The target is a START domain-containing protein of the coenzyme Q-binding COQ10 family, from Pseudomonadota. Its site is a largely hydrophobic surface of helices, strands and loops, rich in phenylalanine.

Target sequence: MLQVFERSQDFQADPESILTLINDFESYKTFLPGCLDSKKLSADSDPFVRGLLVFGFLSNTYEFESANQTDGYNVKIDQITGPFSIFSASWKLRSLESGATNVLFQASFQLPFFLKIFARQGVVDAMGEKFLNAFAGQLSK

Starting minibinder, 74 residues: GNYSSSEKLKRMISQALFMIPLFLFAAEEDDEEDEEEEEEELIKKLMDGIYEGLKKFMPEEEAKEFMKLLREEL

Computed backbone of the complex, before any changes:
């Protein structure tokens, strides 16, 4: 069954700053809790920005690799390596007259059958909100 | 040969190992007291959930062996 996380939230930053942060994989390790390392894997000439995120637990590390496709104020994110059977996410930005930006973040995913304990909506919501709050916090600095 | 079955098992273990810390991260932020005890109970609950999911699609002996291998990686 497909799980969905969707939030609309105003960030106190201009859209270009938000786009820059979304695609700056080198900086994720400085603000995403639990992220031990992060790298940009693509060359500047590539049509997609590819990133690798490394998370740690006990003595082990785990990787999530994704590709971002930016078109104007829209970013589409696809999983290259990770735990999901299906994964898709997007950022949609809209400039506000206040100088803030409305951010619509949508993610949908499916886990393998034996991991459905992790797909409870309360856990999904908590994880998505922590992710978005980390971005909003970084952009407020 | 049988290398594809072994690779599938390794992939399934990796997926579980990925999701456990993400779930703990999602649950962690505001309940700092008794963190170690709560974390151990949460991990046990997650492991039980994985086991119950496996039993729906494979013999119990195979599910137990999977859980043994998963615990060894933690």
């Amino acid at each position: 069954m497909l799980q969905v996380f969707e939030r609309s939230q105003d960030f106190q930053a201009d859209p270009e700053s938000i786009l820059t942060l979304i695609n700056d994989f080198e900086s994720y390790k400085t603000f995403l809790p639990g992220c031990l390392d992060s790298k940009k894997l693509s060359a500047d000439s590539d049509p997609f920005v590819r990133g690798l995120l490394v998370f740690g637990f006990l003595s082990n590390t785990y990787e999530f690799e994704s590709a971002n496709q930016t078109d104007g104020y829209n970013v589409k994110i696809d999983q290259i390596t990770g735990p999901f059977s299906i994964f898709s996410a997007s950022w949609k930005l809209r400039s506000l007259e206040s100088g803030a930006t409305n951010v619509l973040f949508q993610a949908s995913f499916q886990l393998p059958f034996f991991l459905k304990i992790f797909a409870r909506q309360g856990v999904v919501d908590a994880m998505g909100e922590k992710f978005l709050n980390a971005f909003a916090g970084q952009l407020s600095k | 040969g049988n290398y594809s079955s072994s690779e599938k098992l390794k992939r399934m273990i990796s997926q579980a190992l990925f999701m456990i810390p993400l779930f703990l991260f999602a649950a962690e932020e505001d309940d700092e007291e008794d963190e170690e005890e709560e974390e151990e109970e949460l991990i046990k609950k997650l492991m039980d959930g994985i086991y119950e999911g496996l039993k729906k699609f494979m013999p119990e002996e195979e599910a137990k062996e999977f859980m043994k291998l998963l615990r060894e990686e933690l």

Every structure and every effect on binding described here is a computational prediction, not a measurement. At the start, binder helix 1 lies across target Phe57, Tyr62, Pro83, Phe118 and Met127. Helix 2 follows the target from Phe113 to Phe118, and helix 3 reaches target Phe114 and Asn60.

The first design, Ile50Thr in helix 2, scores far below the start. The isoleucine rests against target Leu115 and Phe118, and with threonine the binder cannot be placed reliably. A smaller side chain bearing a hydroxyl probably suits this greasy patch poorly.

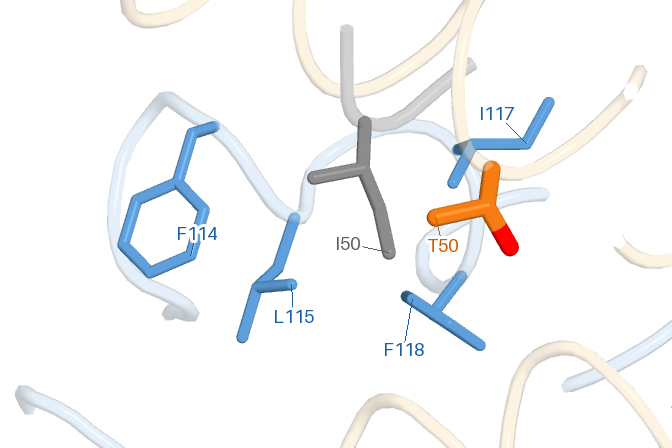
Ile50Thr overlaid on the earlier pose near target Leu115 and Phe118, with the old side chain gray, the new one orange and target residues blue. Here and below, any dashes link polar atoms that lie close in one sampled model; only those that persist from model to model count as bonds in the text.

Phe23Ala, in helix 1, is predicted to strengthen binding. The phenylalanine touches target Phe118 and Val123, while alanine keeps only Phe118. The ring may be too bulky for the helix to settle comfortably here. This becomes the best design so far.

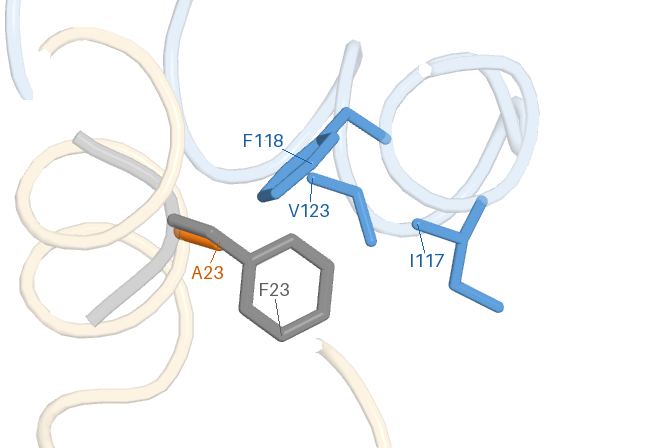
Phe23Ala beside target Ile117, Phe118 and Val123.

With Ala23Glu and Glu73Pro added together, predicted binding is greatly reduced. No dependable pose emerges. Glutamate may force a charge against target Phe118, and proline may distort helix 3 where its backbone hydrogen-bonds to target Asn60, but the two effects cannot be separated.

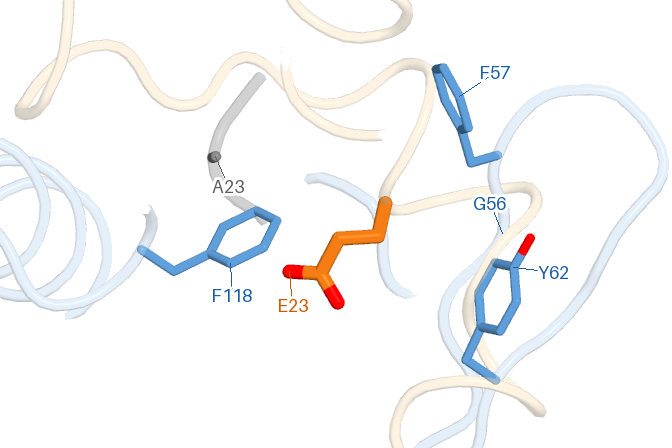
Ala23Glu overlaid on the earlier pose, with target Phe57, Tyr62 and Phe118.

The pair Ile43Trp and Glu73Ser comes out behind the Phe23Ala design in the prediction. In helix 2, Ile43 leans on target Phe57, whereas tryptophan finds no lasting partner. Ser73 preserves the backbone hydrogen bond to target Asn60, though the one from binder Glu28 to target Lys130 disappears. The bulky tryptophan is a plausible cause, but neither mutation is tested alone.

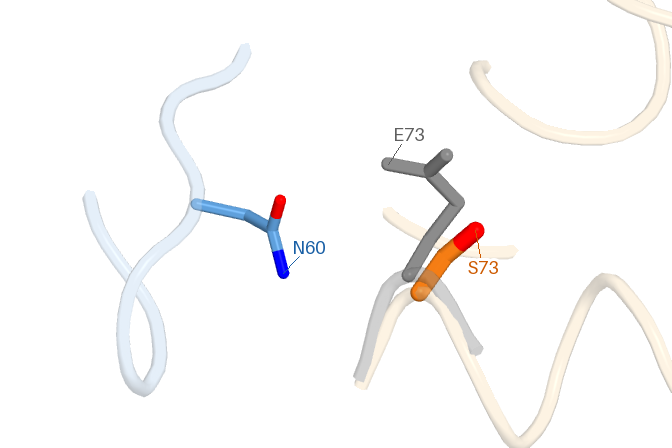
Glu73Ser beside target Asn60.

Gln15Leu, in helix 1, is predicted to weaken binding sharply. The glutamine lies against target Pro83 and hydrogen-bonds to its backbone. A leucine side chain cannot make that bond, which may contribute, although the new complex is too uncertain to inspect.

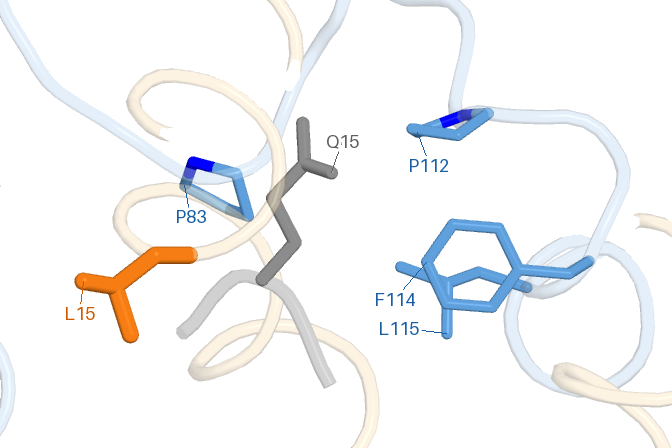
Gln15Leu overlaid on the earlier pose among target Pro83, Pro112, Phe114 and Leu115.

On the same helix, Leu17Val scores far below the best design so far. Leucine contacts target Tyr62, and the valine design has no trustworthy placement. Valine branches close to the backbone, which could strain the helix or crowd its neighbors.

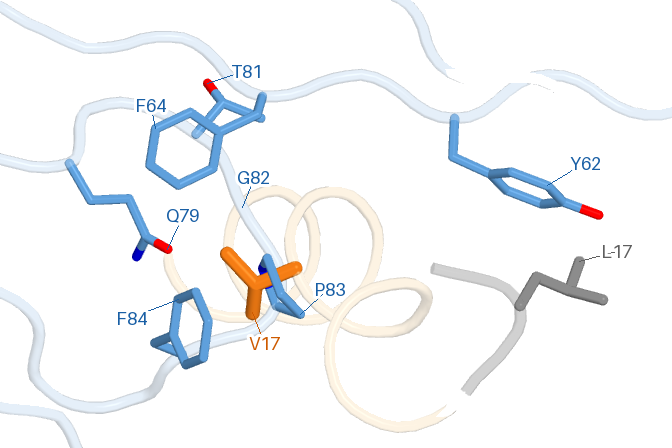
Leu17Val overlaid on the earlier pose near target Tyr62, Phe64, Pro83 and Phe84.

Next come Ala27Phe in helix 1 and Gly53Asp in helix 2, and predicted binding is improved. Ala27 has no consistent partner, but the new ring reaches target Val123 and Ala126. Gly53 only grazes target Phe113 and Phe114, whereas aspartate sits against Phe114 and Lys116 and hydrogen-bonds to the Lys116 backbone. Binder Met19 also gains target Phe84 and Met127, and binder Phe25 trades target Lys130 for Gly34. The added hydrophobic cover, the polar anchor or both could be responsible. Both mutations are carried forward with Phe23Ala.

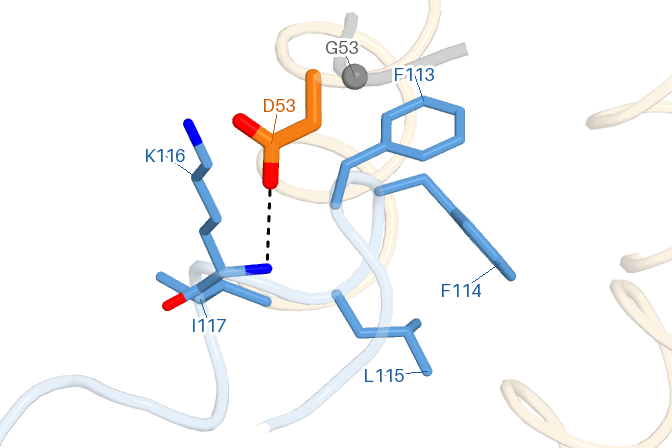
Gly53Asp alongside target Phe113 through Ile117.

Leu46Ile, in helix 2, reduces predicted binding relative to this new best. Leucine spans target Ile117 and Phe118, but isoleucine reaches only Phe118, and binder Ile50 loses its own contact with that ring. The two side chains are equal in size, so shape seems to matter here.

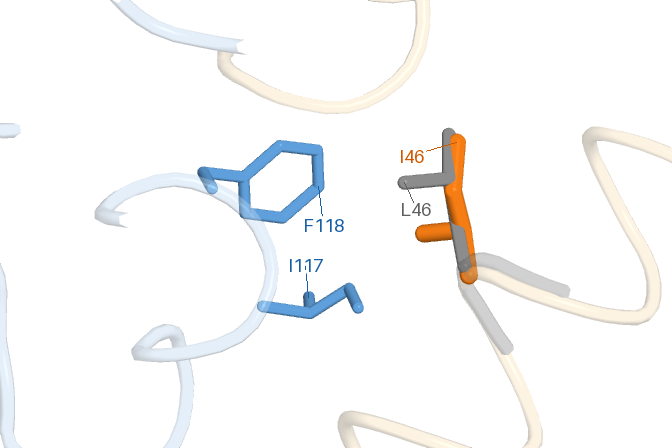
Leu46Ile with target Ile117 and Phe118.

Leu17Ser leaves predicted binding essentially unchanged, and leucine stays. Serine still touches target Tyr62, so a large hydrophobic group appears dispensable. That points to branching as valine's problem, though valine was tried in an earlier background.

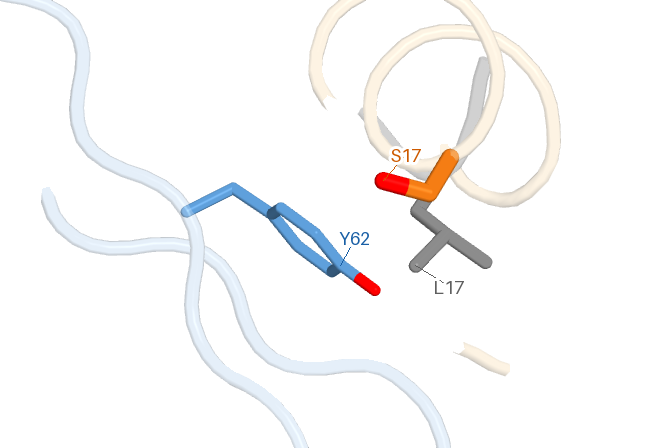
Leu17Ser next to target Tyr62.

Phe57Gly, in the binder's helix 2, comes out ahead in the prediction. The ring lies against target Phe113, which glycine hardly reaches, while binder Asp53 gains a hydrogen bond to the backbone of target Ile117. Removing bulk may let the helix sit better along this stretch. The mutation is kept.

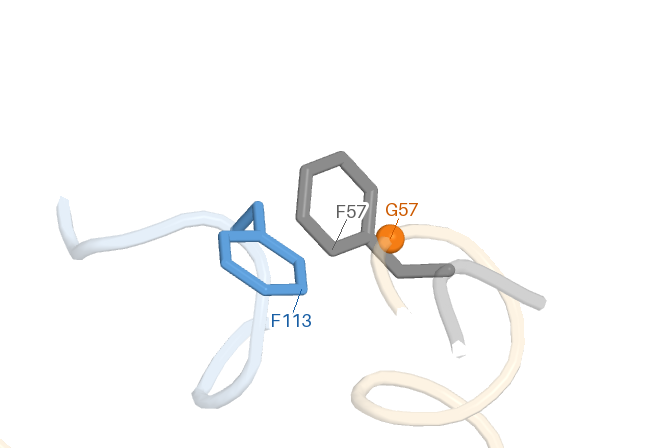
Binder Phe57Gly beside target Phe113.

With Met12Leu in helix 1, the design scores below the best so far. Both side chains meet target Phe114, but binder Phe25 loses target Pro33, and binder Asp53 loses its new bond to Ile117. Flexible methionine perhaps allows a seating that branched leucine disturbs.

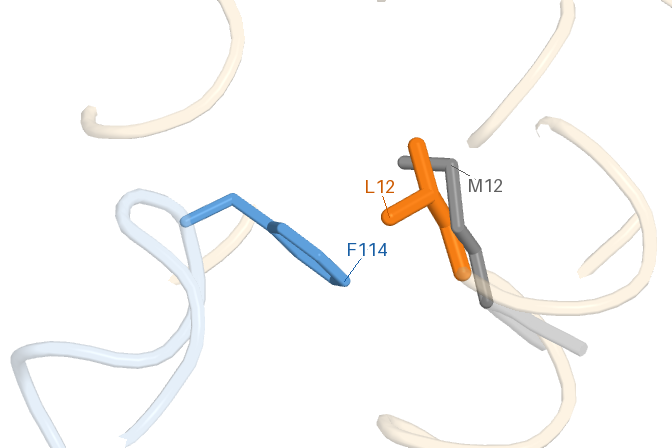
Met12Leu against target Phe114.

Pro21Gly, within helix 1, improves predicted binding. Proline presses on target Phe57, which glycine only brushes. Binder Leu46 also loses target Ile117, and binder Glu73 its backbone bond to target Asn60. These losses do not explain the gain, although removing a proline may relax the helix. Gly21 is carried forward.

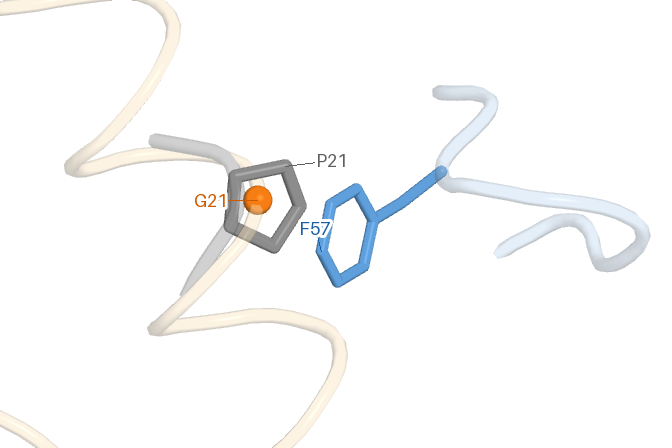
Pro21Gly near target Phe57.

Leu54Ala, in helix 2, scores about level with the Pro21Gly design and is not adopted. Leucine's contact with target Phe114 dwindles to a light touch on Phe113 and Phe114. Binder Met58 now meets Phe113, which may compensate.

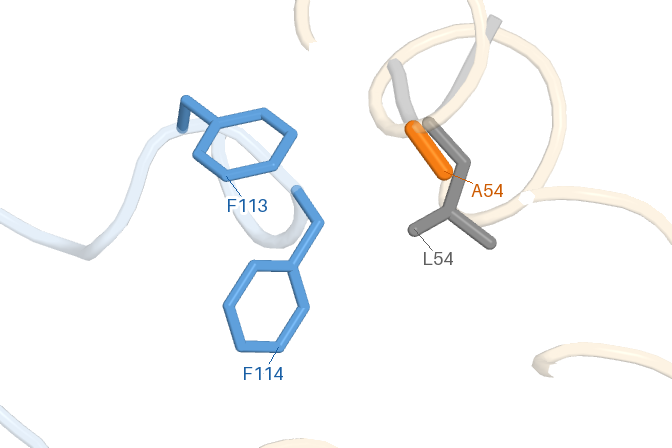
Leu54Ala with target Phe113 and Phe114.

Glu28Leu, in the loop after helix 1, makes little difference to predicted binding. The backbone hydrogen bond to target Lys130 goes, and leucine forms no stable contact in its place, suggesting that this bond contributes little. Glutamate remains.

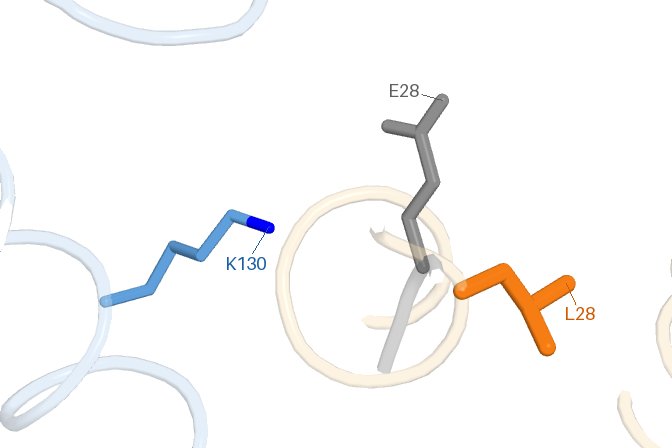
Glu28Leu near target Lys130.

Ala16Pro is predicted to weaken binding. In helix 1, alanine skims target Phe114, Leu115 and Phe118. Proline makes firmer contact with Phe114 and Leu115, and binder Glu73 gains a hydrogen bond to target Asn60. The contacts therefore do not account for the result; a likely cost is that proline lacks the amide hydrogen a regular helix uses.

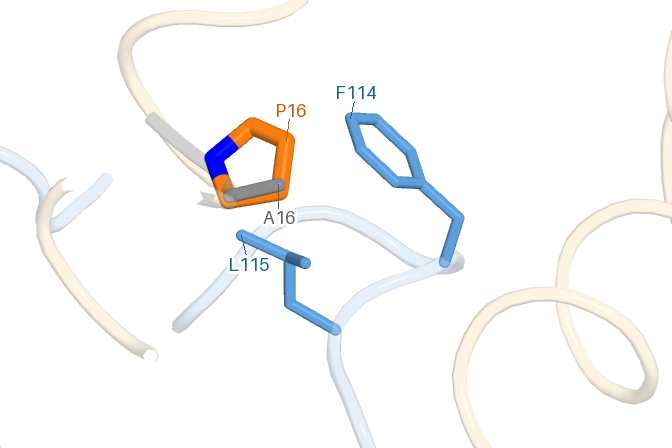
Ala16Pro beside target Phe114 and Leu115.

Gln15Leu combined with Glu39Gln comes out behind in the prediction. Position 39, in helix 2, has no persistent target contact in either form. Gln15 by now touches the target only lightly, while leucine nestles against target Tyr62, Pro83, Pro112 and Leu115. Its binder neighbors rearrange: Leu17 moves from target Tyr62 to Asn60, Phe18 trades target Glu63 for Phe57, Met19 loses target Pro83, and Ser14 hydrogen-bonds to target Asn60. Leucine may pull helix 1 out of position, which would also fit its earlier result, but this pair does not isolate it.

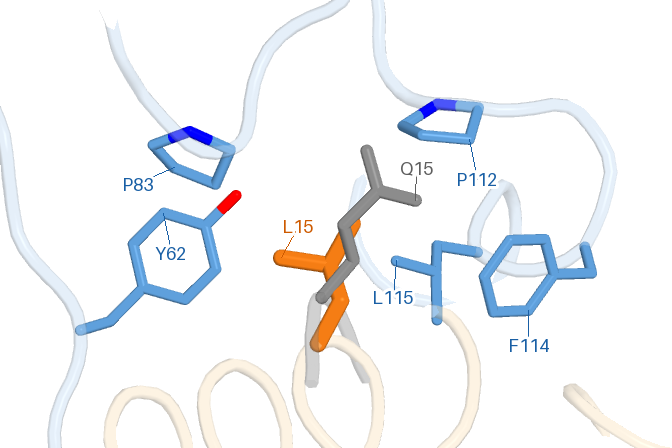
Gln15Leu among target Tyr62, Pro83, Pro112 and Leu115.

The best design overall carries Pro21Gly, Phe23Ala, Ala27Phe, Gly53Asp and Phe57Gly. Its predicted binding is far above that of the start, and its interface is modelled with confidence.

Final sequence: GNYSSSEKLKRMISQALFMIGLALFAFEEDDEEDEEEEEEELIKKLMDGIYEDLKKGMPEEEAKEFMKLLREEL

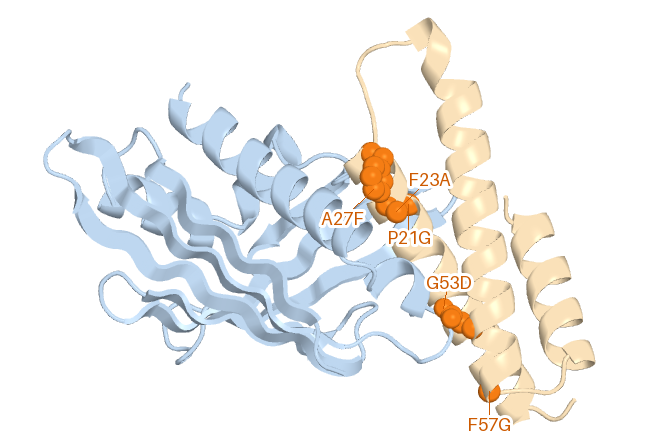
The final complex, with the target pale blue, the binder pale orange and the side chains that differ from the start as orange spheres.

Against this target, the predictions favor a closely fitted hydrophobic face built mainly from two helices. On binder helix 1, Phe18 covers target Phe55, Tyr62 and Pro83, Met19 reaches Phe84, Leu111, Phe118 and Met127, and Ile20 and Leu24 meet target Phe57, although these binder positions are never varied. On helix 2, the predictions prefer leucine at 46 and isoleucine at 50 against target Phe118. Beside target Phe114, they prefer methionine to leucine at binder position 12.

They also favor, as a pair, an aromatic ring at binder position 27 over target Val123 and Ala126 and an aspartate at 53 that bonds to the backbone of target Lys116 and Ile117. Small residues do better at binder positions 21, 23 and 57, and glutamine is preferred to leucine at 15. Serine at 17, leucine at 28 and alanine at 54 are tolerated. The predictions argue against proline at 16 or 21, valine at 17, threonine at 50 and, less certainly, a charge at 23, tryptophan at 43 or proline at 73. On this surface, side chains that let the helices sit comfortably appear to matter more than extra contact.